# Mutating a nanobody against a PqqD family protein

The target was a PqqD family protein from Bacteroidota.

Target sequence: MDLDRIYRLKQEVVMHAFGDQVYVIPVRNNLADMTHILGLNMTAARIWKELSIGNTPDQVIRDLAADYEAPSVEIRHEMVRFLNEIKDFFEDDTQSGGIHN

Starting nanobody sequence: EVQLVESGGGLVQAGGFLRLSCELRGSISSSNIVAWFRQAPGKEREFVAGMIGSPLYAEFVKGRFTISRDNAKSTVYLQMSSLKPEDTAIYFCARDTPTYRNGITIYELYWGRGTQVTVSS

The predicted pose of the binder on its target:
């Protein structure tokens, strides 16, 4: 579980907010694929968005620690647990064969 | 154990209406996801309508169908109006089985056996 890598979504998703939750709904061939849906709280939804636009988990940990005025160790612990739950929706960038600056 | 029984399908003229019902085993609450899918011969199963926090509808519905639920009766409904021949399909009810892990909810959906809707021109 590498915190300094860029991850990519394996497939398109729709994010649907309602109340204090964001639902992540996979889309396949322009049709909603409702076999696996995630419910994320607002902080988890922010993490998801940041990863999806190319920020590494380490970058997100620093931003969250600053924004919440919280110890990076606590944010890192939460990040590792979160990544383990969502890893099936993302792939790491090792298939590209490149090292990014 | 999750079991769903759809009913209310049948033969109806174009422009007509039907109300589909789905009885769910076990209680449901507003936090549960419930949905309707359909499958016409030779086509993939497609989403029709769902209660995912709030009601969501496929674009082809265009205001003709309304999803609702009665949590006291553990029943989900699809009110269908302005029916067209292309709405002919087996309609499946679905509900979630949520798993809660580390502040995330994982919703897996399970379907019933379906009810046939046939719309004649």
């Amino acid at each position: 579980m590498d915190l300094d890598r860029i991850y990519r979504l394996k497939q398109e998703v729709v994010m649907h907010a309602f109340g204090d939750q964001v639902y992540v709904i996979p889309v396949r061939n322009n049709l909603a694929d409702m076999t696996h849906i995630l419910g994320l709280n607002m902080t988890a939804a922010r993490i998801w968005k940041e990863l999806s636009i190319g920020n590494t988990p380490d970058q997100v940990i620093r931003d969250l620690a600053a924004d919440y005025e919280a110890p990076s160790v606590e944010i890192r612990h939460e990040m590792v647990r979160f990544l383990n739950e969502i890893k099936d929706f993302f792939e790491d960038d090792t298939q590209s064969g490149g090292i990014h600056n | 154990e999750v079991q769903l029984v759809e009913s209310g399908g049948g033969l109806v003229q174009a422009g007509g209406f039907l109300r589909l019902s789905c009885e769910l085993r076990g209680s449901i609450s507003s936090s549960n996801i419930v949905a309707w899918f359909r499958q016409a011969p030779g086509k993939e199963r497609e989403f029709v309508a769902g209660m995912i926090g709030s009601p969501l509808y496929a674009e082809f519905v265009k205001g003709r169908f309304t999803i609702s639920r009665d949590n006291a009766k553990s029943t989900v409904y699809l009110q269908m109006s302005s029916l067209k021949p292309e709405d002919t399909a087996i309609y499946f009810c679905a509900r979630d089985t949520p798993t809660y892990r580390n502040g995330i909810t994982i919703y897996e959906l399970y379907w019933g056996r379906g009810t046939q809707v046939t719309v004649s021109s």

Nothing was measured in a lab: every structure and every effect described here was a computed prediction.

## The CDR loops and target His16, Phe18 and Tyr23

Step 1 tried Ile33Tyr, Ile52Thr and Ser54His on the starting nanobody, the first baseline; predicted binding dropped sharply. Both isoleucines had rested against target Tyr23, and binder Ser54 had hydrogen-bonded to target His16. The variant could not be placed reliably, so disruption of this largely hydrophobic patch was only an inference.

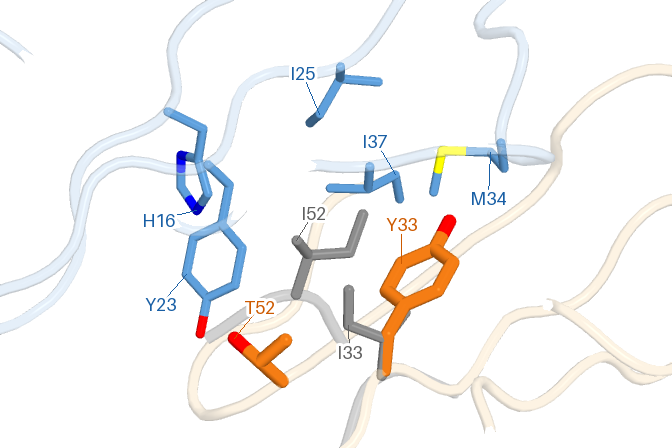
Ile33Tyr and Ile52Thr laid onto the earlier pose, with old side chains gray, new ones orange and target residues, including His16, Tyr23 and Ile37, blue. In every panel, a dashed line is a polar contact in that particular model; the description keeps to bonds found in a majority of the models.

Following Gly53Leu and Thr105His in step 2, the complex showed impaired binding in the model. Binder Leu53 leaned on target Phe18, which glycine had only grazed, and binder His105 kept the main-chain hydrogen bond to target Gly39. The framework even gained contacts, leaving the decline unexplained.

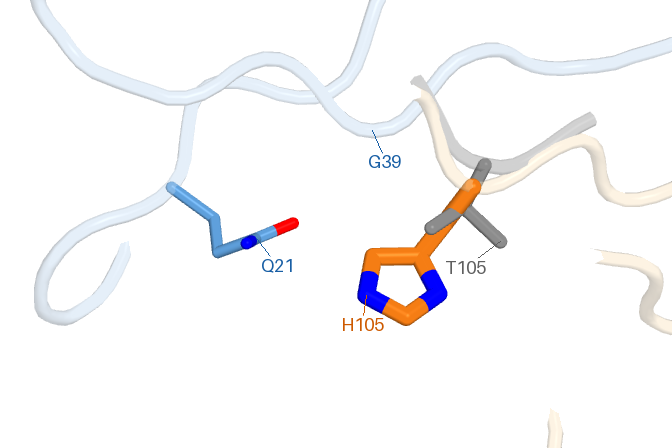
Thr105His beside target Gln21 and Gly39.

Grafting Ile52Val, Gly103Leu and Leu109Lys onto the baseline in step 3 greatly loosened its predicted grip. Binder Ile52 had touched target Tyr23 and Ile25, while binder Leu109 had paired its backbone with target Thr35. No dependable pose emerged. A charged lysine may have suited the nonpolar surroundings poorly, but any of the three mutations could have been responsible.

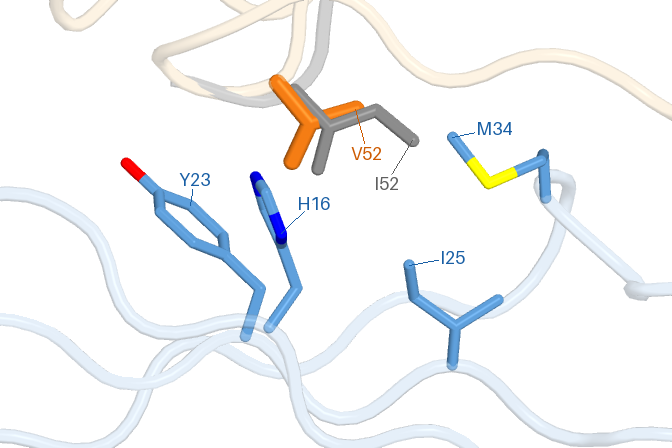
Ile52Val among target His16, Tyr23, Ile25 and Met34.

## CDR3 along the target's strand and helix

Step 4 tried Gly53Lys and Ile104Ser; modelled binding fell steeply. Binder Ile104 had nestled among target Leu38, Leu40, Phe82 and Glu85, where a strand meets a helix. A small, polar serine would probably cover that greasy surface badly, although the variant gave no trustworthy structure to check.

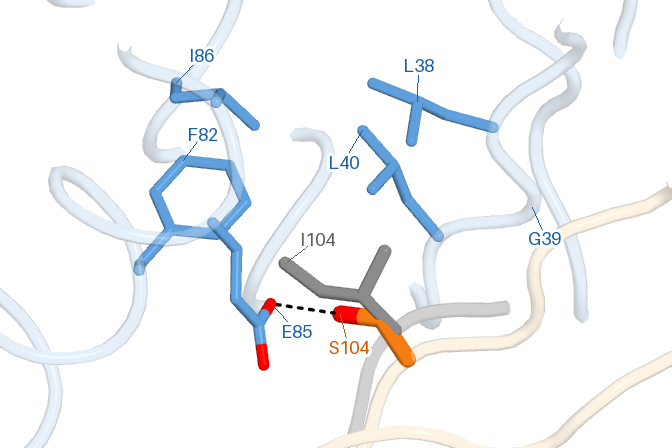
Ile104Ser with target Leu38, Leu40, Phe82 and Glu85.

Following Pro55Asn, Gly103Ser and Leu109Phe in step 5, predicted binding improved, and this variant became the baseline. Binder Phe109 lay against target Met34 and Ile37, replacing leucine's backbone bond with nonpolar contacts that suit an aromatic ring. Binder Ser103 gained a hydrogen bond to target Glu85 as binder Asn102 lost one. Position 55 made no lasting contact before or after, so the CDR3 mutations seemed the likelier contributors.

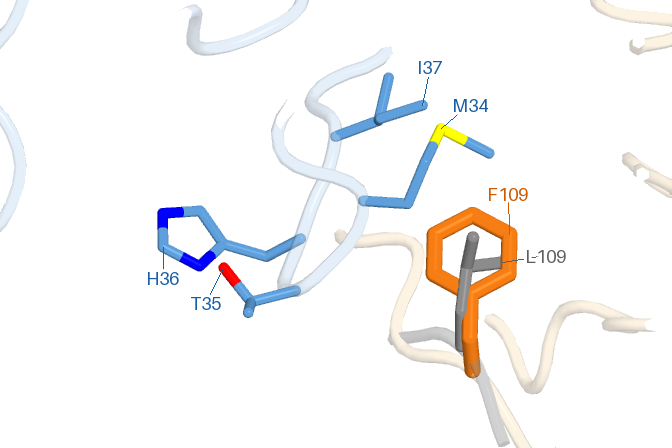
Leu109Phe beside target Met34, Thr35, His36 and Ile37.

Adding Ile33Leu, Asn102Trp and Ser103Gln to the new baseline in step 6 weakened its computed hold severely. Binder Asn102 and Ser103 had between them hydrogen-bonded to target Arg81 and Glu85. Their replacements both met target Glu78 instead, and the nanobody shifted, suggesting that the loop could not fit this much bulk in its former position.

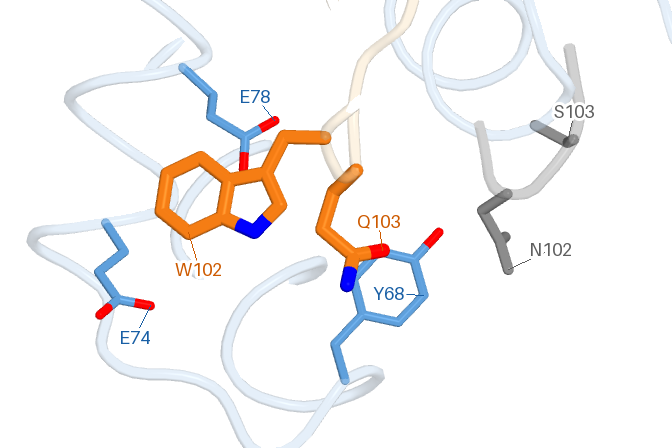
Ser103Gln and Asn102Trp near target Tyr68, Glu74 and Glu78, with the old binder laid onto the new pose.

## Binder Ser54 and the middle of CDR3

Step 7 tried Ile33Leu, Ser54Thr and Ile106Thr; binding dropped, according to the model. Binder Leu33 and Thr106 still touched target Tyr23 and Leu38, respectively. Binder Thr54 stayed against target His16 and Phe18 but lacked serine's hydrogen bond, perhaps because the extra methyl group constrained where its hydroxyl could point.

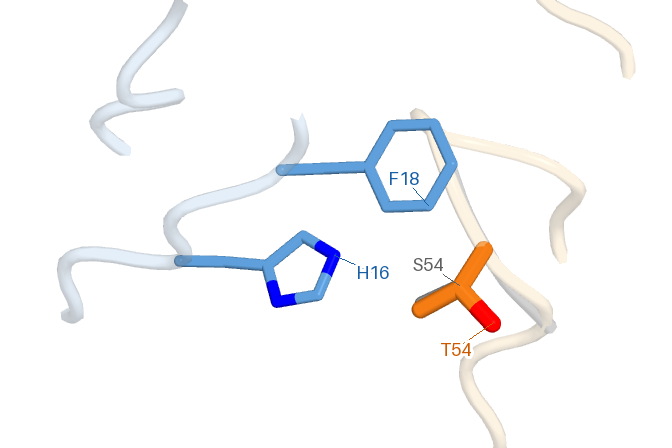
Ser54Thr next to target His16 and Phe18.

Following Ser54Gln, Ile104Thr and Tyr107Thr in step 8, the complex showed badly impaired predicted binding. Binder Thr107 kept the backbone pairing with target Ile37 but lost tyrosine's contacts with target Tyr23 and Leu38, and binder Gln54 made no hydrogen bond to target His16. New hydrogen bonds from binder Thr104 to target Glu85 apparently could not compensate.

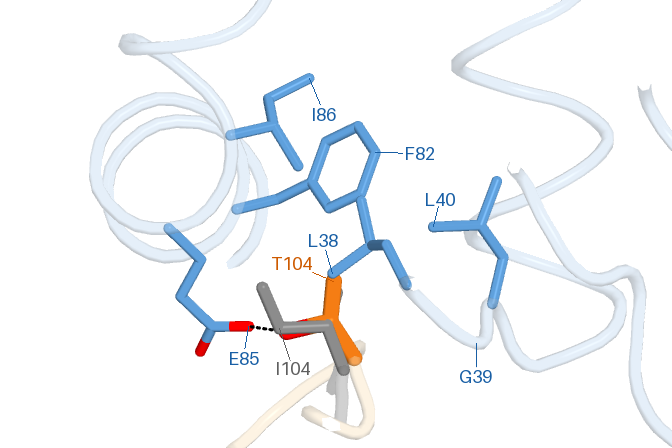
Ile104Thr among target Leu38, Leu40, Phe82 and Glu85.

Putting Ser54Thr and Tyr107Leu into the baseline in step 9 greatly loosened its modelled grip. The nanobody moved, and its Thr54 had no stable partner. Binder Leu107 retained only target Tyr23, losing even the backbone bond to target Ile37. Hydrophobicity alone may not substitute for a flat ring, though the two mutations' effects could not be separated.

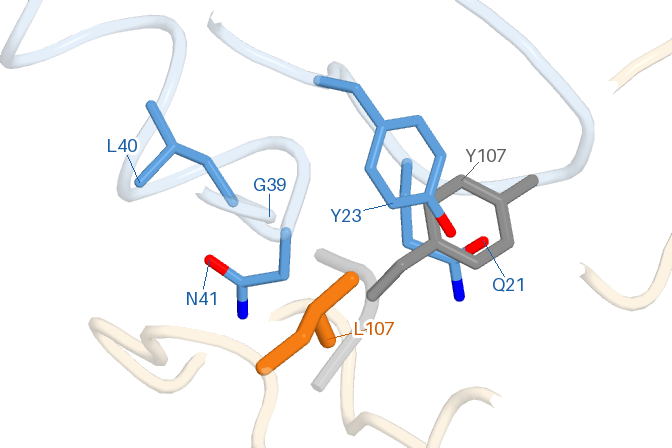
Tyr107Leu near target Gln21, Tyr23 and Gly39, with the old binder laid onto the new pose.

## CDR3 around target Glu85

Step 10 tried Arg101Tyr and Ile104Val; predicted binding rose, and both mutations were carried forward. Binder Tyr101 rested on target Glu85, as arginine had. Binder Val104 kept target Leu40, Phe82 and Ile86 while trading Glu85 for Leu38. Valine may have fitted this hydrophobic patch more neatly, but such modest contact changes did not reveal which mutation helped.

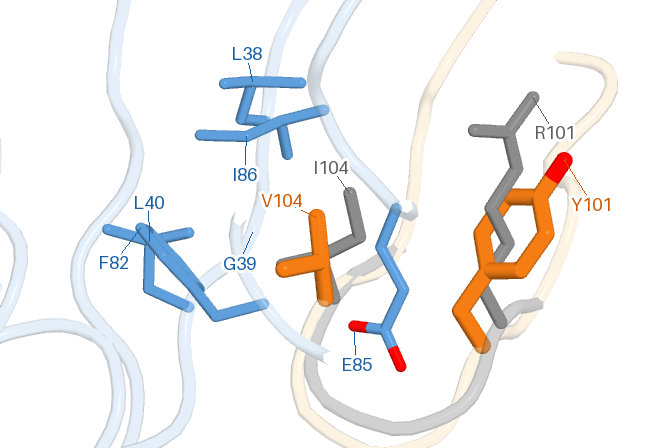
Ile104Val and Arg101Tyr with target Leu38, Leu40, Phe82, Glu85 and Ile86.

Following Ser103Gly, Ile106Arg and Phe109Tyr in step 11, the complex showed improved computed binding and became the baseline. Binder Arg106 preserved isoleucine's contact with target Leu38 while adding a salt bridge to target Glu85 and a hydrogen bond to that residue's backbone. Arginine suits such a border, having a hydrocarbon stem and a charged tip, and it may have made up for the bonds lost with binder Ser103. Binder Tyr109 exchanged phenylalanine's contacts for a hydrogen bond to the backbone of target Met34 and packing against target Thr35.

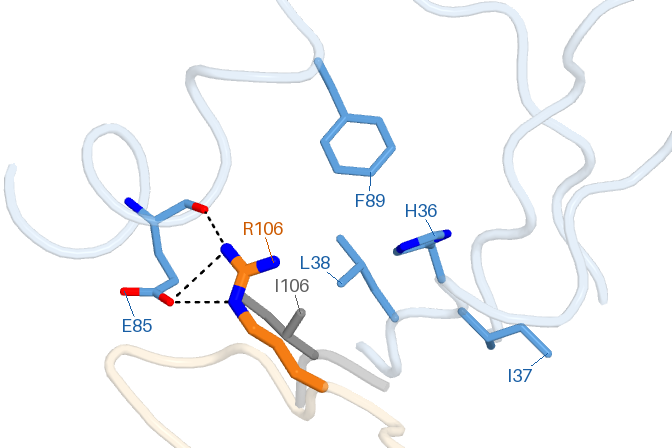
Ile106Arg with target Leu38, Glu85 and Phe89.

Grafting Ile28Val, Asn55Pro and Asn102Gly onto this baseline in step 12 loosened its predicted grip. Binder positions 28 and 55 had no persistent contacts in either design. Binder Gly102 gave up asparagine's packing against target Arg81 and Glu85, and binder Ser54 lost target His16 and Phe18. Either loss could have mattered.

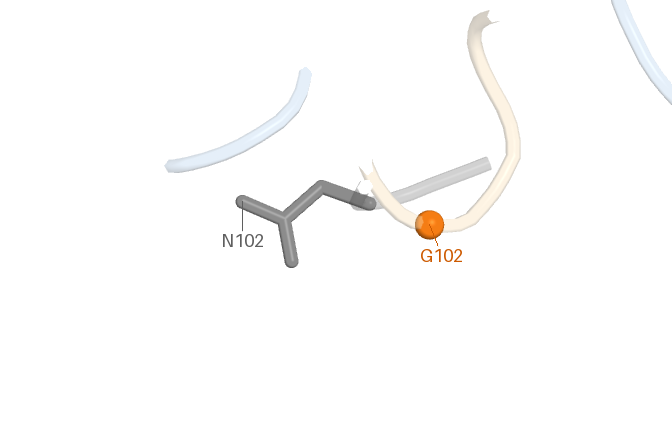
Asn102Gly, with the old binder laid onto the new pose and no target residue near enough to draw.

Step 13 tried Tyr101Gly, Arg106Ile and Tyr109Leu; modelled binding declined. Binder positions 101 and 106 both let go of target Glu85, with Ile106 touching target His36 and Leu38. Binder Leu109 bonded to the backbone of target Thr35 instead of Met34. The missing salt bridge was one plausible cost.

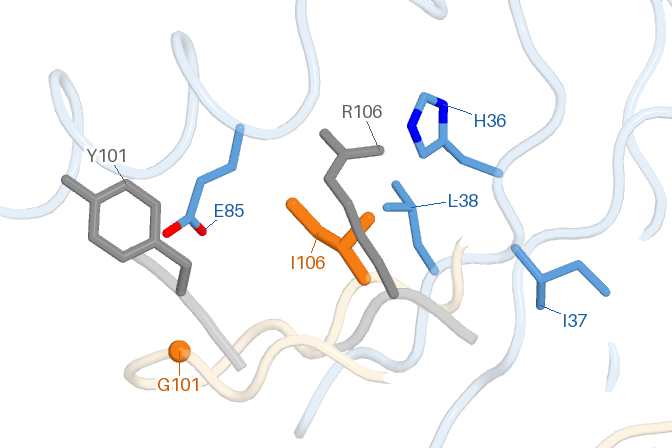
Arg106Ile and Tyr101Gly with target His36, Ile37, Leu38 and Glu85.

## Target Met34 to Gly39 and the neighbouring helix

Following Gly53Asp, Thr105Ser and Tyr107Asp in step 14, predicted binding was severely impaired. Binder Thr105 and Tyr107 had paired their backbones with target Gly39 and Ile37. The tyrosine had also covered target Tyr23, Ile37 and Leu38 and hydrogen-bonded to target Gln21. Burying a carboxylate there would probably be costly, but the variant's placement was too uncertain to interpret.

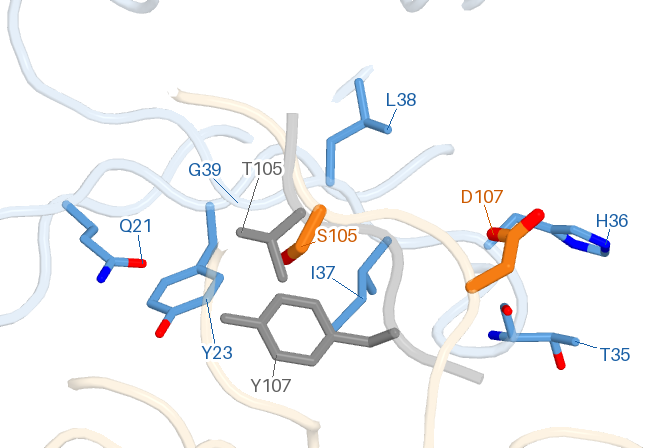
Tyr107Asp and Thr105Ser with target Gln21, Tyr23, Ile37, Leu38 and Gly39.

Introducing Ser54Thr, Asn102Asp and Tyr109Leu in step 15 greatly weakened the baseline's computed hold. Binder Asp102 formed a salt bridge with target Arg81 but also sat near target Glu78, so repulsion may have offset the attraction. Meanwhile, binder positions 54 and 109 lost their hydrogen bonds to target His16 and Met34.

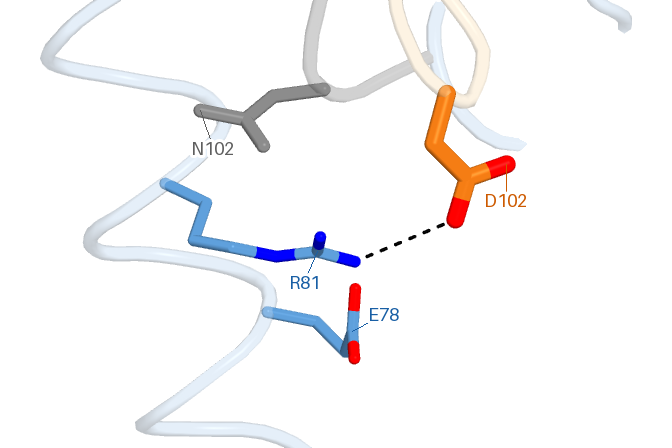
Asn102Asp near target Glu78 and Arg81, with the old binder laid onto the new pose.

Step 16 tried Ile33Thr, Leu56Ile and Tyr107His; binding fell sharply in the prediction. Binder Ile33 and Tyr107 had both pressed on target Tyr23, and binder Leu56 on target His16. Smaller, more polar residues at 33 and 107 may have covered the target's ring poorly, though no reliable complex was available to confirm it.

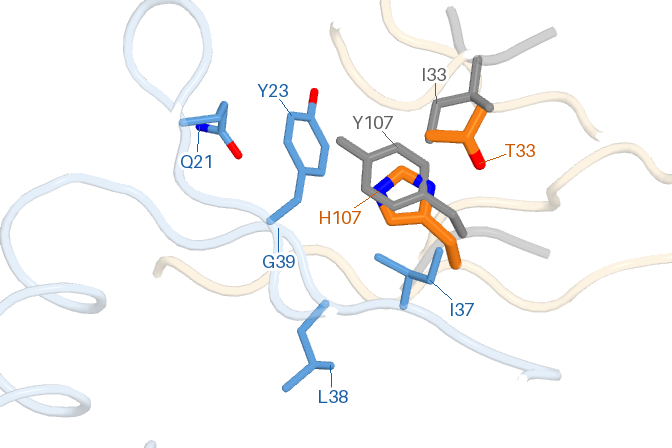
Tyr107His and Ile33Thr with target Gln21, Tyr23, Ile37 and Leu38.

Following Tyr101Asn and Tyr109Val in step 17, the complex showed much poorer modelled binding. Binder Asn101 stayed against target Glu85 and added a hydrogen bond. Binder Val109 held target Thr35 but lost the bond to target Met34, while binder Phe37 parted from target Thr35. These small changes did not fully explain so large a drop.

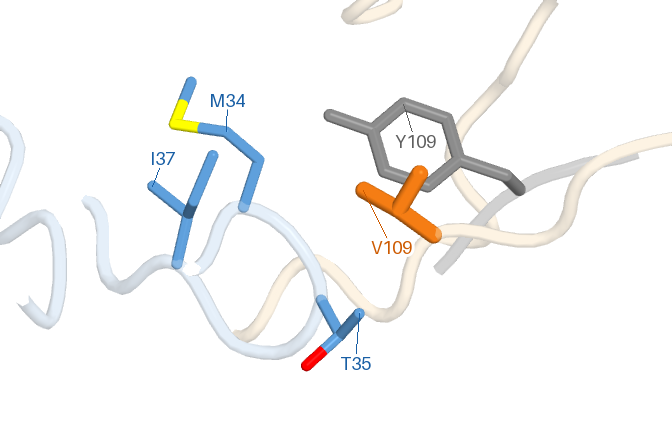
Tyr109Val beside target Met34, Thr35 and Ile37.

Grafting Arg106Ile and Tyr109Leu onto the baseline in step 18 greatly loosened its predicted grip. The salt bridge to target Glu85 and the hydrogen bond to target Met34 both disappeared, as in step 13. That variant had also carried Tyr101Gly yet suffered less, which argued against binder Tyr101 being essential.

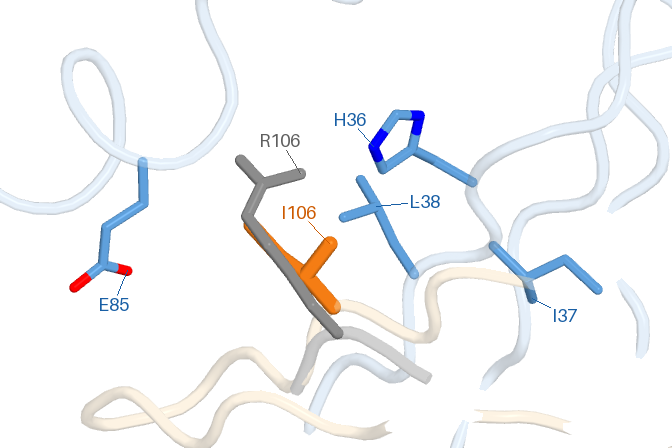
Arg106Ile with target His36, Ile37, Leu38 and Glu85.

## The interface as a whole

The best design came from step 11. It carried Pro55Asn, Arg101Tyr, Ile104Val, Ile106Arg and Leu109Tyr, with position 103 back at glycine. Its interface was modelled confidently, and its predicted binding was far better than the starting nanobody's.

Final sequence: EVQLVESGGGLVQAGGFLRLSCELRGSISSSNIVAWFRQAPGKEREFVAGMIGSNLYAEFVKGRFTISRDNAKSTVYLQMSSLKPEDTAIYFCARDTPTYYNGVTRYEYYWGRGTQVTVSS

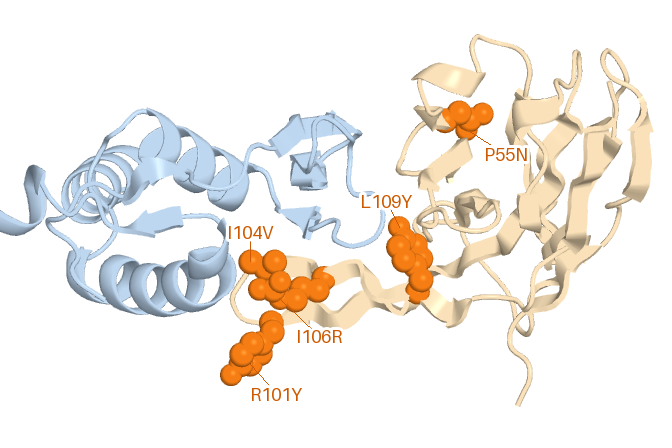
The whole final complex, with the target pale blue, the binder pale orange and side chains that differ from the start as orange spheres.

The predictions favored a CDR3 whose positions 105 and 107 paired their backbones with target Gly39 and Ile37. Around that pairing, they favored a branched hydrophobic residue at binder 104 facing target Leu38 and Phe82, arginine at binder 106 reaching target Glu85, tyrosine at binder 107 against target Tyr23, and an aromatic ring at binder 109 beside target Met34. Outside CDR3, they favored keeping binder Ile33 and Ile52 on target Tyr23, and binder Ser54 bonded to target His16.

Because mutations always came in groups, these single-position preferences remained inferences. The changes to avoid, by these predictions, were polar residues at binder 33, 52 or 104, bulky ones at 53, 102 or 103, an acid near target Glu78, loss of the ring at binder 109, and replacement of binder Ser54 or Tyr107.